Interviewer: The target is a bacterial nucleotidyltransferase: MKIHIDKKALAEFCRRHRIRKLAFFGSVLRDDFGPASDVDVLVEFESGARVGLIRLAGIENELSELLGRKVDLNTPGCLSPYFRDEVLREAEVVHEQA

The starting binder is a nanobody: EVQLVESGGGLVQAGGSLRLSCAASGFISRFKEMTWYRQAPGKEREWVAAILGSGYTGYADSVKGRFTISRDNSKNTVYLQMNSLKPEDTAVYYCNVEEWVGADSLYEYWGQGTQVTVSS

Folding the sequences together gives this model.
Amino acid sequence: MKIHIDKKALAEFCRRHRIRKLAFFGSVLRDDFGPASDVDVLVEFESGARVGLIRLAGIENELSELLGRKVDLNTPGCLSPYFRDEVLREAEVVHEQA
Amino acid sequence: EVQLVESGGGLVQAGGSLRLSCAASGFISRFKEMTWYRQAPGKEREWVAAILGSGYTGYADSVKGRFTISRDNSKNTVYLQMNSLKPEDTAVYYCNVEEWVGADSLYEYWGQGTQVTVSS
């Protein structure tokens, strides 16, 4: 992991936004992560959570502030099937509800 | 409202190169995933390569090392650089773009396709 993560702050963020699972993928996990790199994040919301486009943008912006880097927020349902499988295999989970 | 136009296809000999383009109308910053698919006659549509807004890319095993996907937001265009082409790459290539409308819902846009023919 190429960024510092405040695990307590992240868990509180996920709780507030009904995020069941949060994972990182892409360059943030690799040596090619640089100062201008965006952070690729995969989130799964709680069953029954209804999250529209405006709320998604707000969540993305708040997470970017928390991490100090621009976040590109993704959900599994909005990735193409083959690409989703590759992302899920690579992703490093940093928050998950029991 | 979003229209995708592919171009750059054609006839090429094996070992050759082509560069496909997919020009999009509208705000390219709305698009979360841009994908190239291909379909050969009598075969199912095959995922080829994808790129996210962050620049994160993925490739099918059959094209890794030979194809490169990229995007130019200033031109609202995504590219597929195809090198070391083989006859089995012969297909109609389609551009697909996904726009989020919610956490579990997206709207898809498809181009009309561009023919790539690789002769031996």
């Amino acid at each position: 992991m190429k960024i510092h993560i405040d695990k307590k702050a992240l868990a509180e963020f996920c709780r507030r936004h009904r995020i069941r699972k949060l994972a990182f993928f892409g360059s943030v996990l690799r040596d090619d992560f640089g100062p201008a790199s965006d952070v690729d994040v995969l989130v799964e919301f709680e069953s029954g959570a209804r999250v529209g486009l405006i709320r998604l943008a707000g969540i993305e912006n708040e997470l970017s502030e928390l991490l100090g880097r621009k976040v590109d927020l993704n959900t599994p349902g909005c990735l193409s099937p083959y690409f989703r499988d590759e992302v899920l295999r690579e992703a490093e989970v940093v928050h998950e509800q029991a | 409202e979003v229209q995708l136009v592919e171009s750059g296809g054609g006839l090429v000999q094996a070992g050759g190169s082509l560069r496909l383009s997919c020009a999009a109308s509208g705000f390219i910053s709305r698009f979360k995933e841009m994908t190239w698919y291909r379909q050969a006659p009598g075969k199912e549509r095959e995922w080829v390569a994808a790129i996210l807004g962050s620049g994160y890319t993925g490739y099918a095993d059959s094209v890794k090392g030979r194809f490169t996907i990229s995007r130019d937001n200033s031109k609202n265009t995504v590219y597929l650089q195809m090198n070391s082409l083989k006859p089995e790459d012969t297909a109609v290539y389609y551009c697909n773009v996904e726009e989020w409308v919610g956490a579990d819902s997206l709207y898809e846009y498809w181009g009309q396709g561009t023919q790539v023919t690789v002769s031996s």

Where do they meet?

Designer: Numbering each chain sequentially, without an antibody scheme, the binder's W47, A50, L52 and Y56 cover a hydrophobic patch around target F25, Y82 and F83. In CDR3, W100, A103 and L106 lie against a second patch that includes target F45, L56 and C78. Binder E33 and S54 hydrogen bond to target S80 and D40 respectively, while K32 forms salt bridges with target E60 and D72. All structures and outcomes here are computed, not measured, with each effect reflecting how a structure prediction model rates the interface.

Interviewer: What happens with S to R at position 54 and G to Y at 102?

Designer: The variant comes out behind the start. R54 forms a salt bridge with target D72, but loses serine's hydrogen bond to target D40 and approaches target K70, which may repel it. Y102 rests on target G52, and binder K32 loses both salt bridges. Either edit could be responsible.

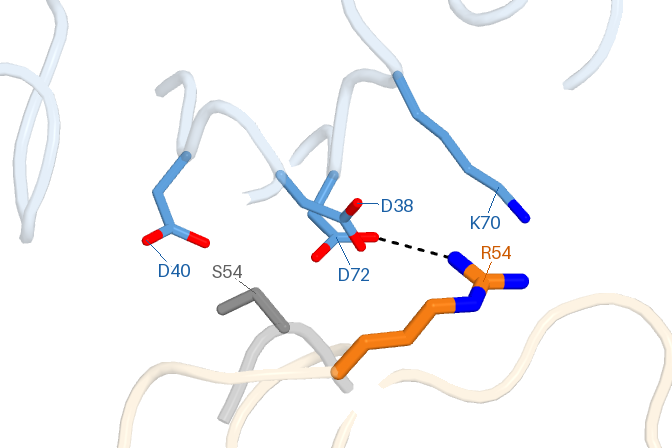
S to R at 54 near target D40, K70 and D72, with the old side chain gray, the new one orange and target residues blue. Each close-up shows one of several predicted models, with close polar atoms joined by dashes; the discussion ignores those that don't recur across predictions.

Interviewer: And Y to P at 56, E to D at 98 and W to L at 100?

Designer: That is predicted to be strongly deleterious. The model cannot place the binder reliably, so only the old contacts offer clues. Y56 covers target F25, F83 and V87, and W100 lies on target L56 and C78. Removing both rings probably sacrifices much buried surface.

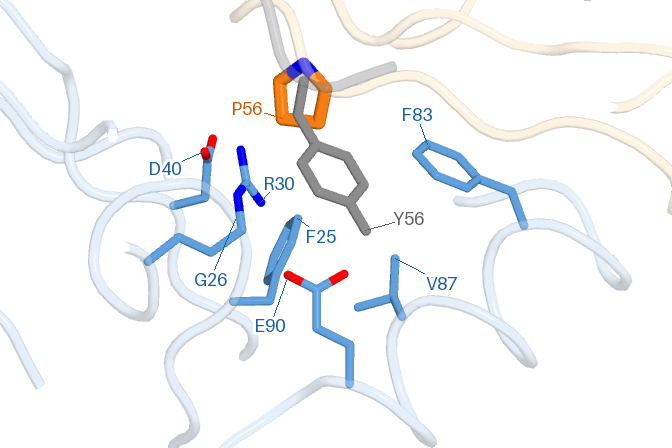
Y to P at 56, with target F25, F83, V87 and E90.

Interviewer: What about L to F at 52, Y to H at 59 and E to N at 98?

Designer: It is less likely to bind, by the model. F52 keeps leucine's partners, target F25, L79 and F83, and adds target N74, but binder E33 slips off target F83. The other edits remove only glancing contacts. The larger ring may disturb the local fit.

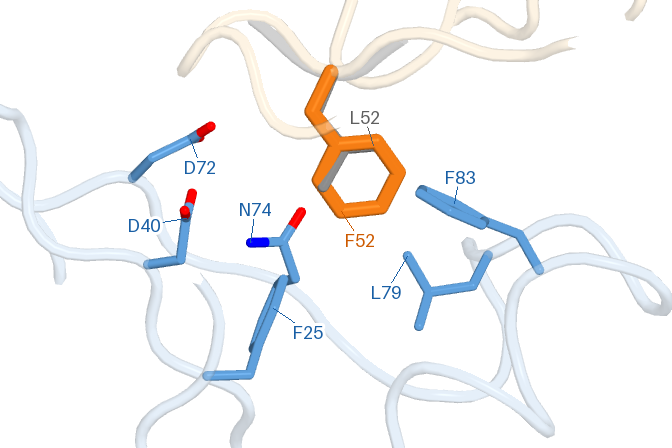
L to F at 52, among target F25, N74, L79 and F83.

Interviewer: How about T to A at 57, E to A at 98 and V to I at 101?

Designer: This variant comes out ahead and becomes the current lead, carrying all three edits forward. The contacts do not clearly explain why. Position 57 still grazes target F83, position 101 still grazes target L53, and A98 has no lasting partner. Elsewhere, binder R30 settles against target L53.

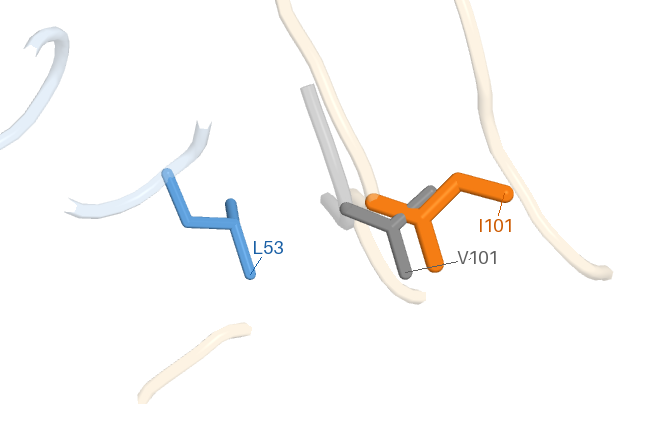
V to I at 101, beside target L53.

Interviewer: What do E to Y at 33, S to H at 54 and D to Y at 104 do?

Designer: Together they are predicted to be deleterious. Y33 lacks glutamate's hydrogen bonds to target S80, H54 bonds to target D38 instead of D40 and D72, and binder Y56 loses its bond to target E90. New contacts from Y104 to target F45 and Y37 to target Y82 apparently cannot compensate.

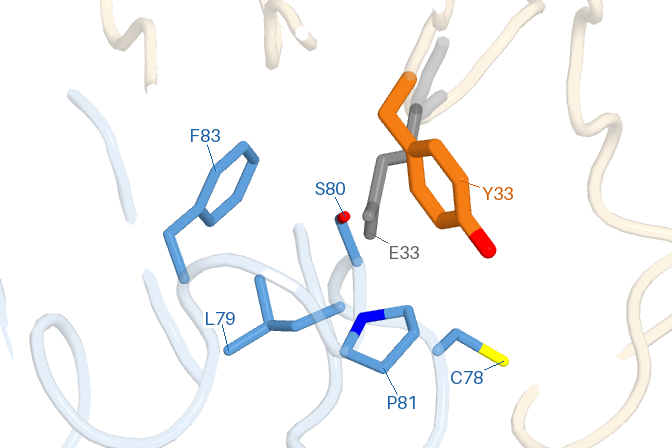
E to Y at 33, with target L79, S80 and F83.

Interviewer: And L to A at 52, W to F at 100 and G to Y at 102?

Designer: The variant falls far behind the current lead, with no dependable binding arrangement. Alanine probably cannot fill leucine's place against target F25, L79 and F83, and phenylalanine offers less surface than tryptophan, but the three effects cannot be separated.

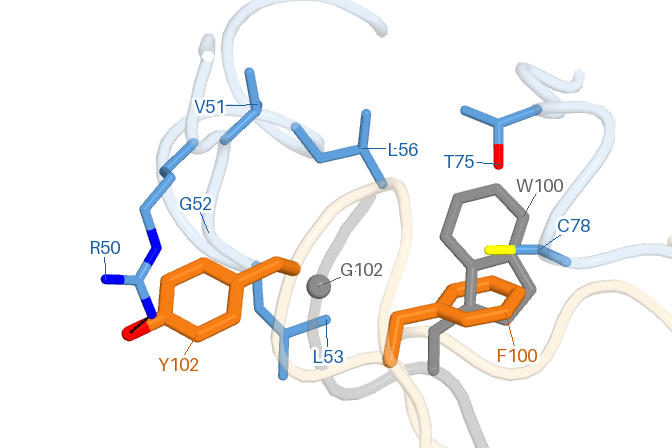
W to F at 100 and G to Y at 102, near target G52, L56 and C78.

Interviewer: What of S to N at 54, Y to K at 56 and G to S at 102?

Designer: By the model, it is much less likely to bind. K56 gains a salt bridge to target E86 and still touches F83, but gives up tyrosine's contacts with target F25, G26, V87 and E90. A flexible charged chain seems a poor substitute for a broad ring here. N54 keeps target D40 but loses D72, and S102 changes little.

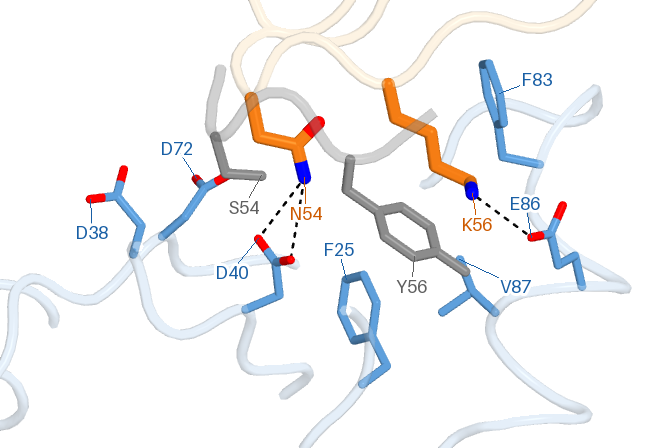
Y to K at 56 and S to N at 54, with target F25, D40, F83 and E86.

Interviewer: Suppose the edits are Y to P at 56, W to F at 100 and G to R at 102?

Designer: The predicted effect is severely deleterious, and the binder's placement is uncertain. Proline supplies neither tyrosine's aromatic face nor its hydroxyl for target E90, and may distort CDR2. The CDR3 edits could also contribute.

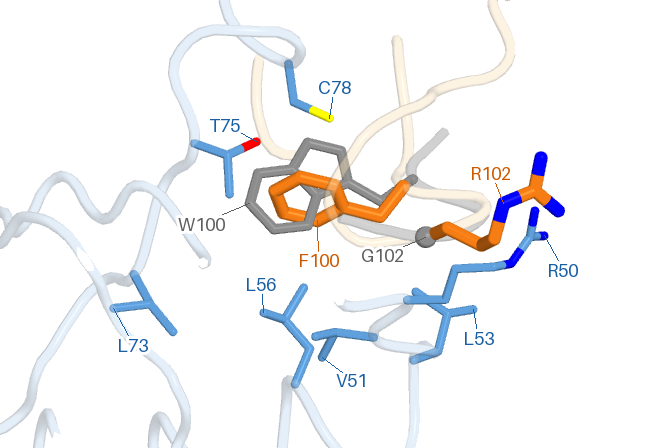
W to F at 100 and G to R at 102, near target R50, L56 and C78.

Interviewer: How do K to H at 32, L to H at 52 and G to T at 102 fare?

Designer: They come out far behind. Both histidines reach target N74, but the salt bridges from position 32 disappear, and binder S54 loses target D40 and D72. H52 also sets a polar ring against target F25 and F83, probably a poorer match than leucine. T102 stays peripheral.

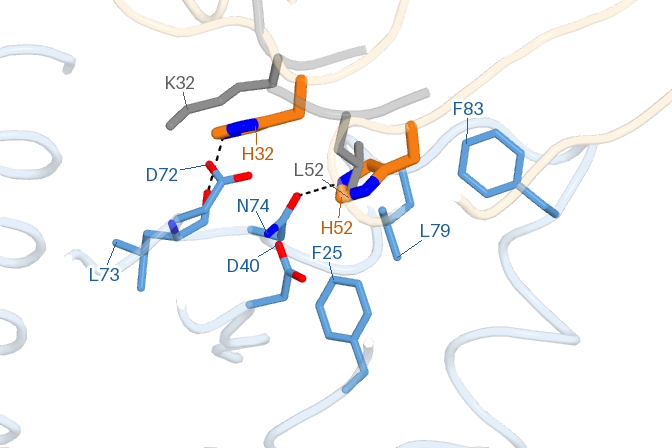
L to H at 52 and K to H at 32, with target F25, D72, N74 and F83.

Interviewer: And E to D at 33, G to D at 58 and I back to V at 101?

Designer: This variant is far less likely to bind, and the model finds no convincing complex. The shorter D33 may not reach target S80 as glutamate does, while D58 would put a charge beside target F83.

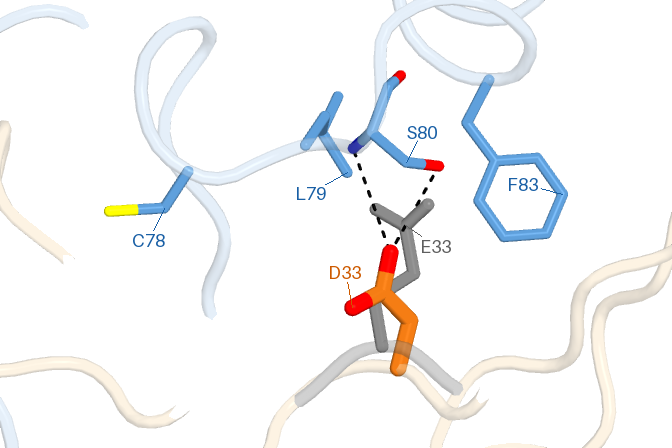
E to D at 33, near target S80 and F83.

Interviewer: What about G to D at 58 with A to I at 103?

Designer: The pair is predicted to be strongly deleterious. D58 presses on target F83, an unpromising partner for a carboxylate. I103 retains target F45, V51 and T75 as partners, but loses alanine's backbone hydrogen bond to V51 and its contact with target L56. Its branched side chain may hold the backbones apart.

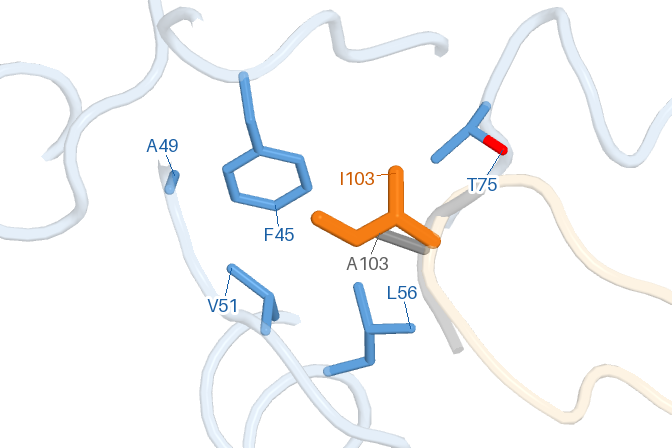
A to I at 103, among target F45, V51, L56 and T75.

Interviewer: What follows from K to Q at 32 and G to I at 53?

Designer: The pair is predicted to be beneficial, and both edits join the current lead. Q32 gives up lysine's salt bridges, while I53 rests against target D72. Binder R30 now pairs with that aspartate, though close to target K70, and binder F31 meets target L53. This rearrangement may cover for the lysine, but neither edit can be credited alone.

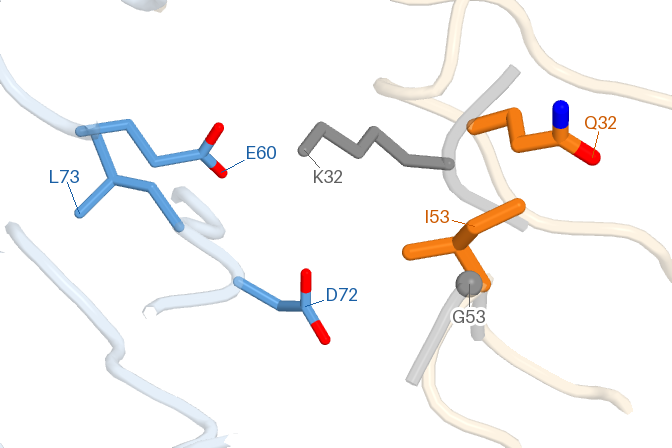
K to Q at 32 and G to I at 53, with target E60, D72 and L73.

Interviewer: And S to Q at 29, W to R at 100 and G to D at 102?

Designer: The prediction is neutral, so the current lead stays. R100 keeps target C78 and trades tryptophan's contacts with target N74 and L79 for a hydrogen bond to the target's L73 backbone. D102 pairs with target R50, and Q32 bonds to target D72 and N74. Binder R30 loses its salt bridges, perhaps cancelling the gains.

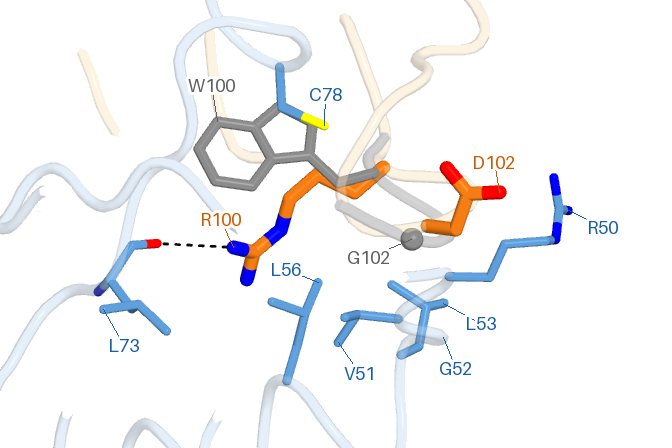
W to R at 100 and G to D at 102, near target R50, L73 and C78.

Interviewer: What about just W to R at 100 and G to D at 102?

Designer: That comes out about level with the current lead and is not kept. The same exchanges occur around binder R100, Q32 and R30, although D102 now only skims the target. Neither the edit at 29 nor the salt bridge to target R50 seems to matter much.

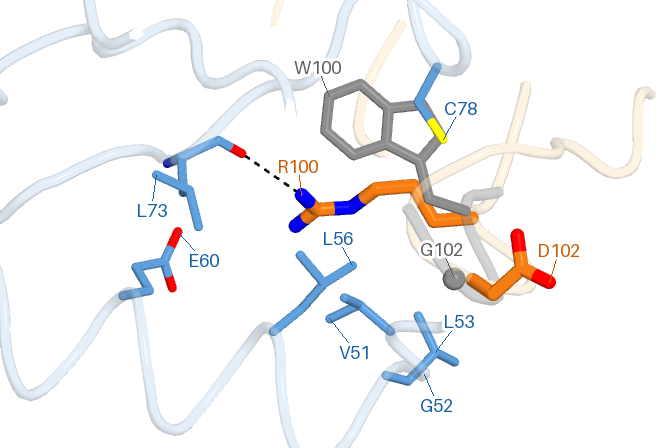
W to R at 100 and G to D at 102, with target G52, E60, L73 and C78.

Interviewer: And W to R at 100 and G to D at 102, with L to V at 106?

Designer: This variant comes out ahead, and all three edits enter the current lead. Since the pair alone is neutral, valine appears to make the difference in this setting. It touches target C78 just as leucine does, and the R100 and Q32 hydrogen bonds recur. Binder A103 gains contact with target L56, so the smaller side chain may let CDR3 sit more snugly.

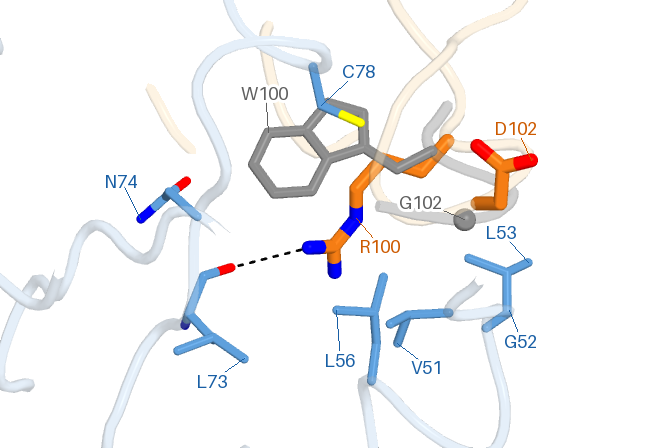
W to R at 100 and G to D at 102, beside target L56, L73, N74 and C78.

Interviewer: How about L to Y at 52, R to V at 100 and D to L at 104?

Designer: It is much less likely to bind, by the model, and no trustworthy arrangement emerges. Tyrosine may crowd leucine's place against target F25 and F83, and valine's side chain cannot replace arginine's hydrogen bond to target L73.

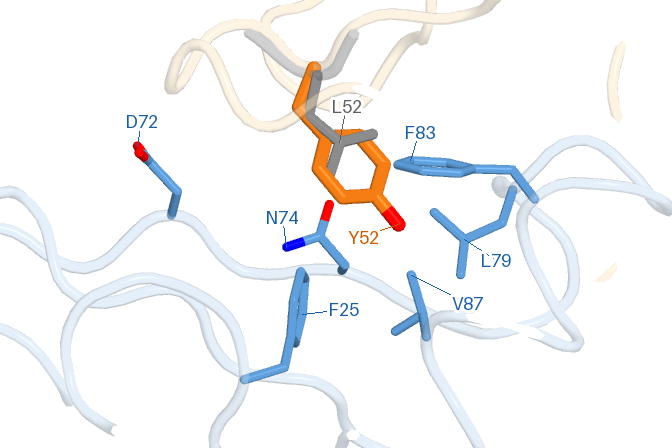
L to Y at 52, among target F25, L79 and F83.

Interviewer: What do R to I at 30, I to R at 51 and S to N at 54 give?

Designer: They come out far behind, which the contacts do not readily explain. N54 hydrogen bonds to target D40 and D72, while binder Q32 loses its bond to D72. Neither I30 nor R51 engages the target. Position 51 usually faces a nanobody's core, so arginine might unsettle CDR2.

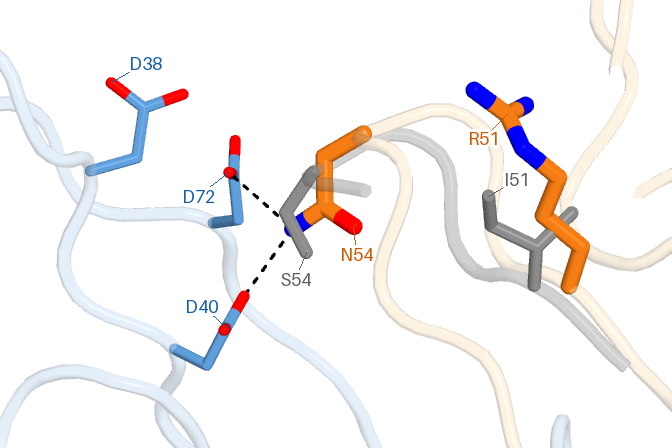
S to N at 54 and I to R at 51, with target D38, D40 and D72.

Interviewer: And I to H at 53, Y to N at 56 and D to M at 102?

Designer: That is predicted to be deleterious. N56 only brushes target F25, G26 and F83 and loses the hydrogen bond to target E90. H53 stays marginal, and M102's added contact with target R50, V51 and G52 apparently cannot offset the missing ring.

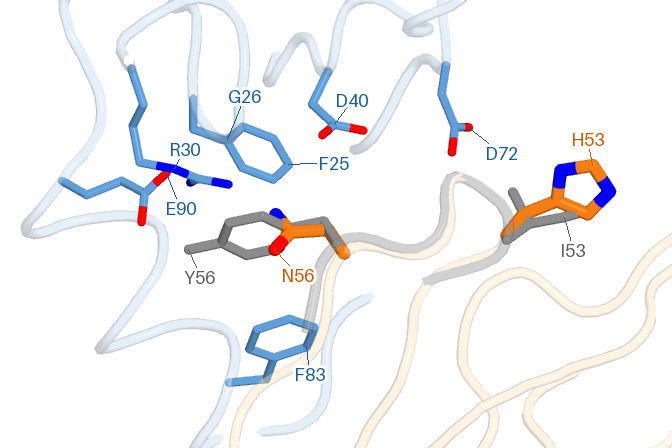
Y to N at 56 and I to H at 53, near target F25, D72, F83 and E90.

Interviewer: Which design is best overall?

Designer: The current lead, carrying Q32, I53, A57, A98, R100, I101, D102 and V106. It comes out far ahead of the start, with a confidently predicted interface.

Its sequence is: EVQLVESGGGLVQAGGSLRLSCAASGFISRFQEMTWYRQAPGKEREWVAAILISGYAGYADSVKGRFTISRDNSKNTVYLQMNSLKPEDTAVYYCNVAERIDADSVYEYWGQGTQVTVSS

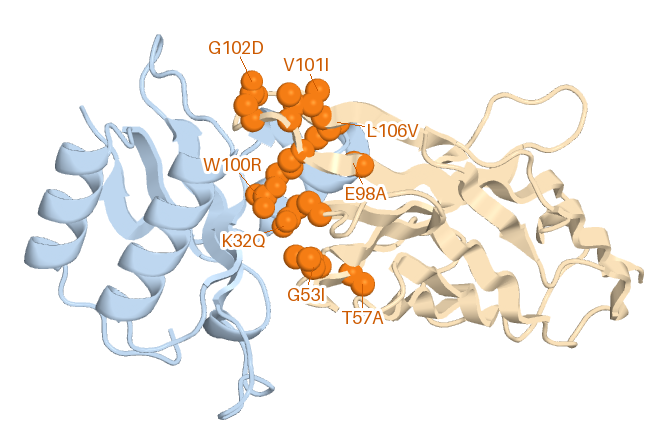
The final complex, with the target pale blue, the binder pale orange and side chains that differ from the start as orange spheres.

Interviewer: What does this target want from a binder?

Designer: The predictions favor hydrophobic cover for the patch around target F25 and F83, from binder W47, A50, a medium-sized L52 and an aromatic Y56 whose hydroxyl reaches target E90. Around it they favor well-placed hydrogen bonds: E33 to target S80, a small S54 to target D40, and Q32 to target D72 and N74. In CDR3 they favor a small A103 against the target's V51 backbone, a compact V106 on target C78, and a long side chain at 100, either tryptophan or, alongside D102, arginine.

Variants that replace binder E33, L52, S54, Y56 or A103, shorten position 100, or put aspartate at 58 all fall behind. Those edits always come with others, so their individual costs are uncertain, but the predictions favor keeping that core and adjusting the residues around it.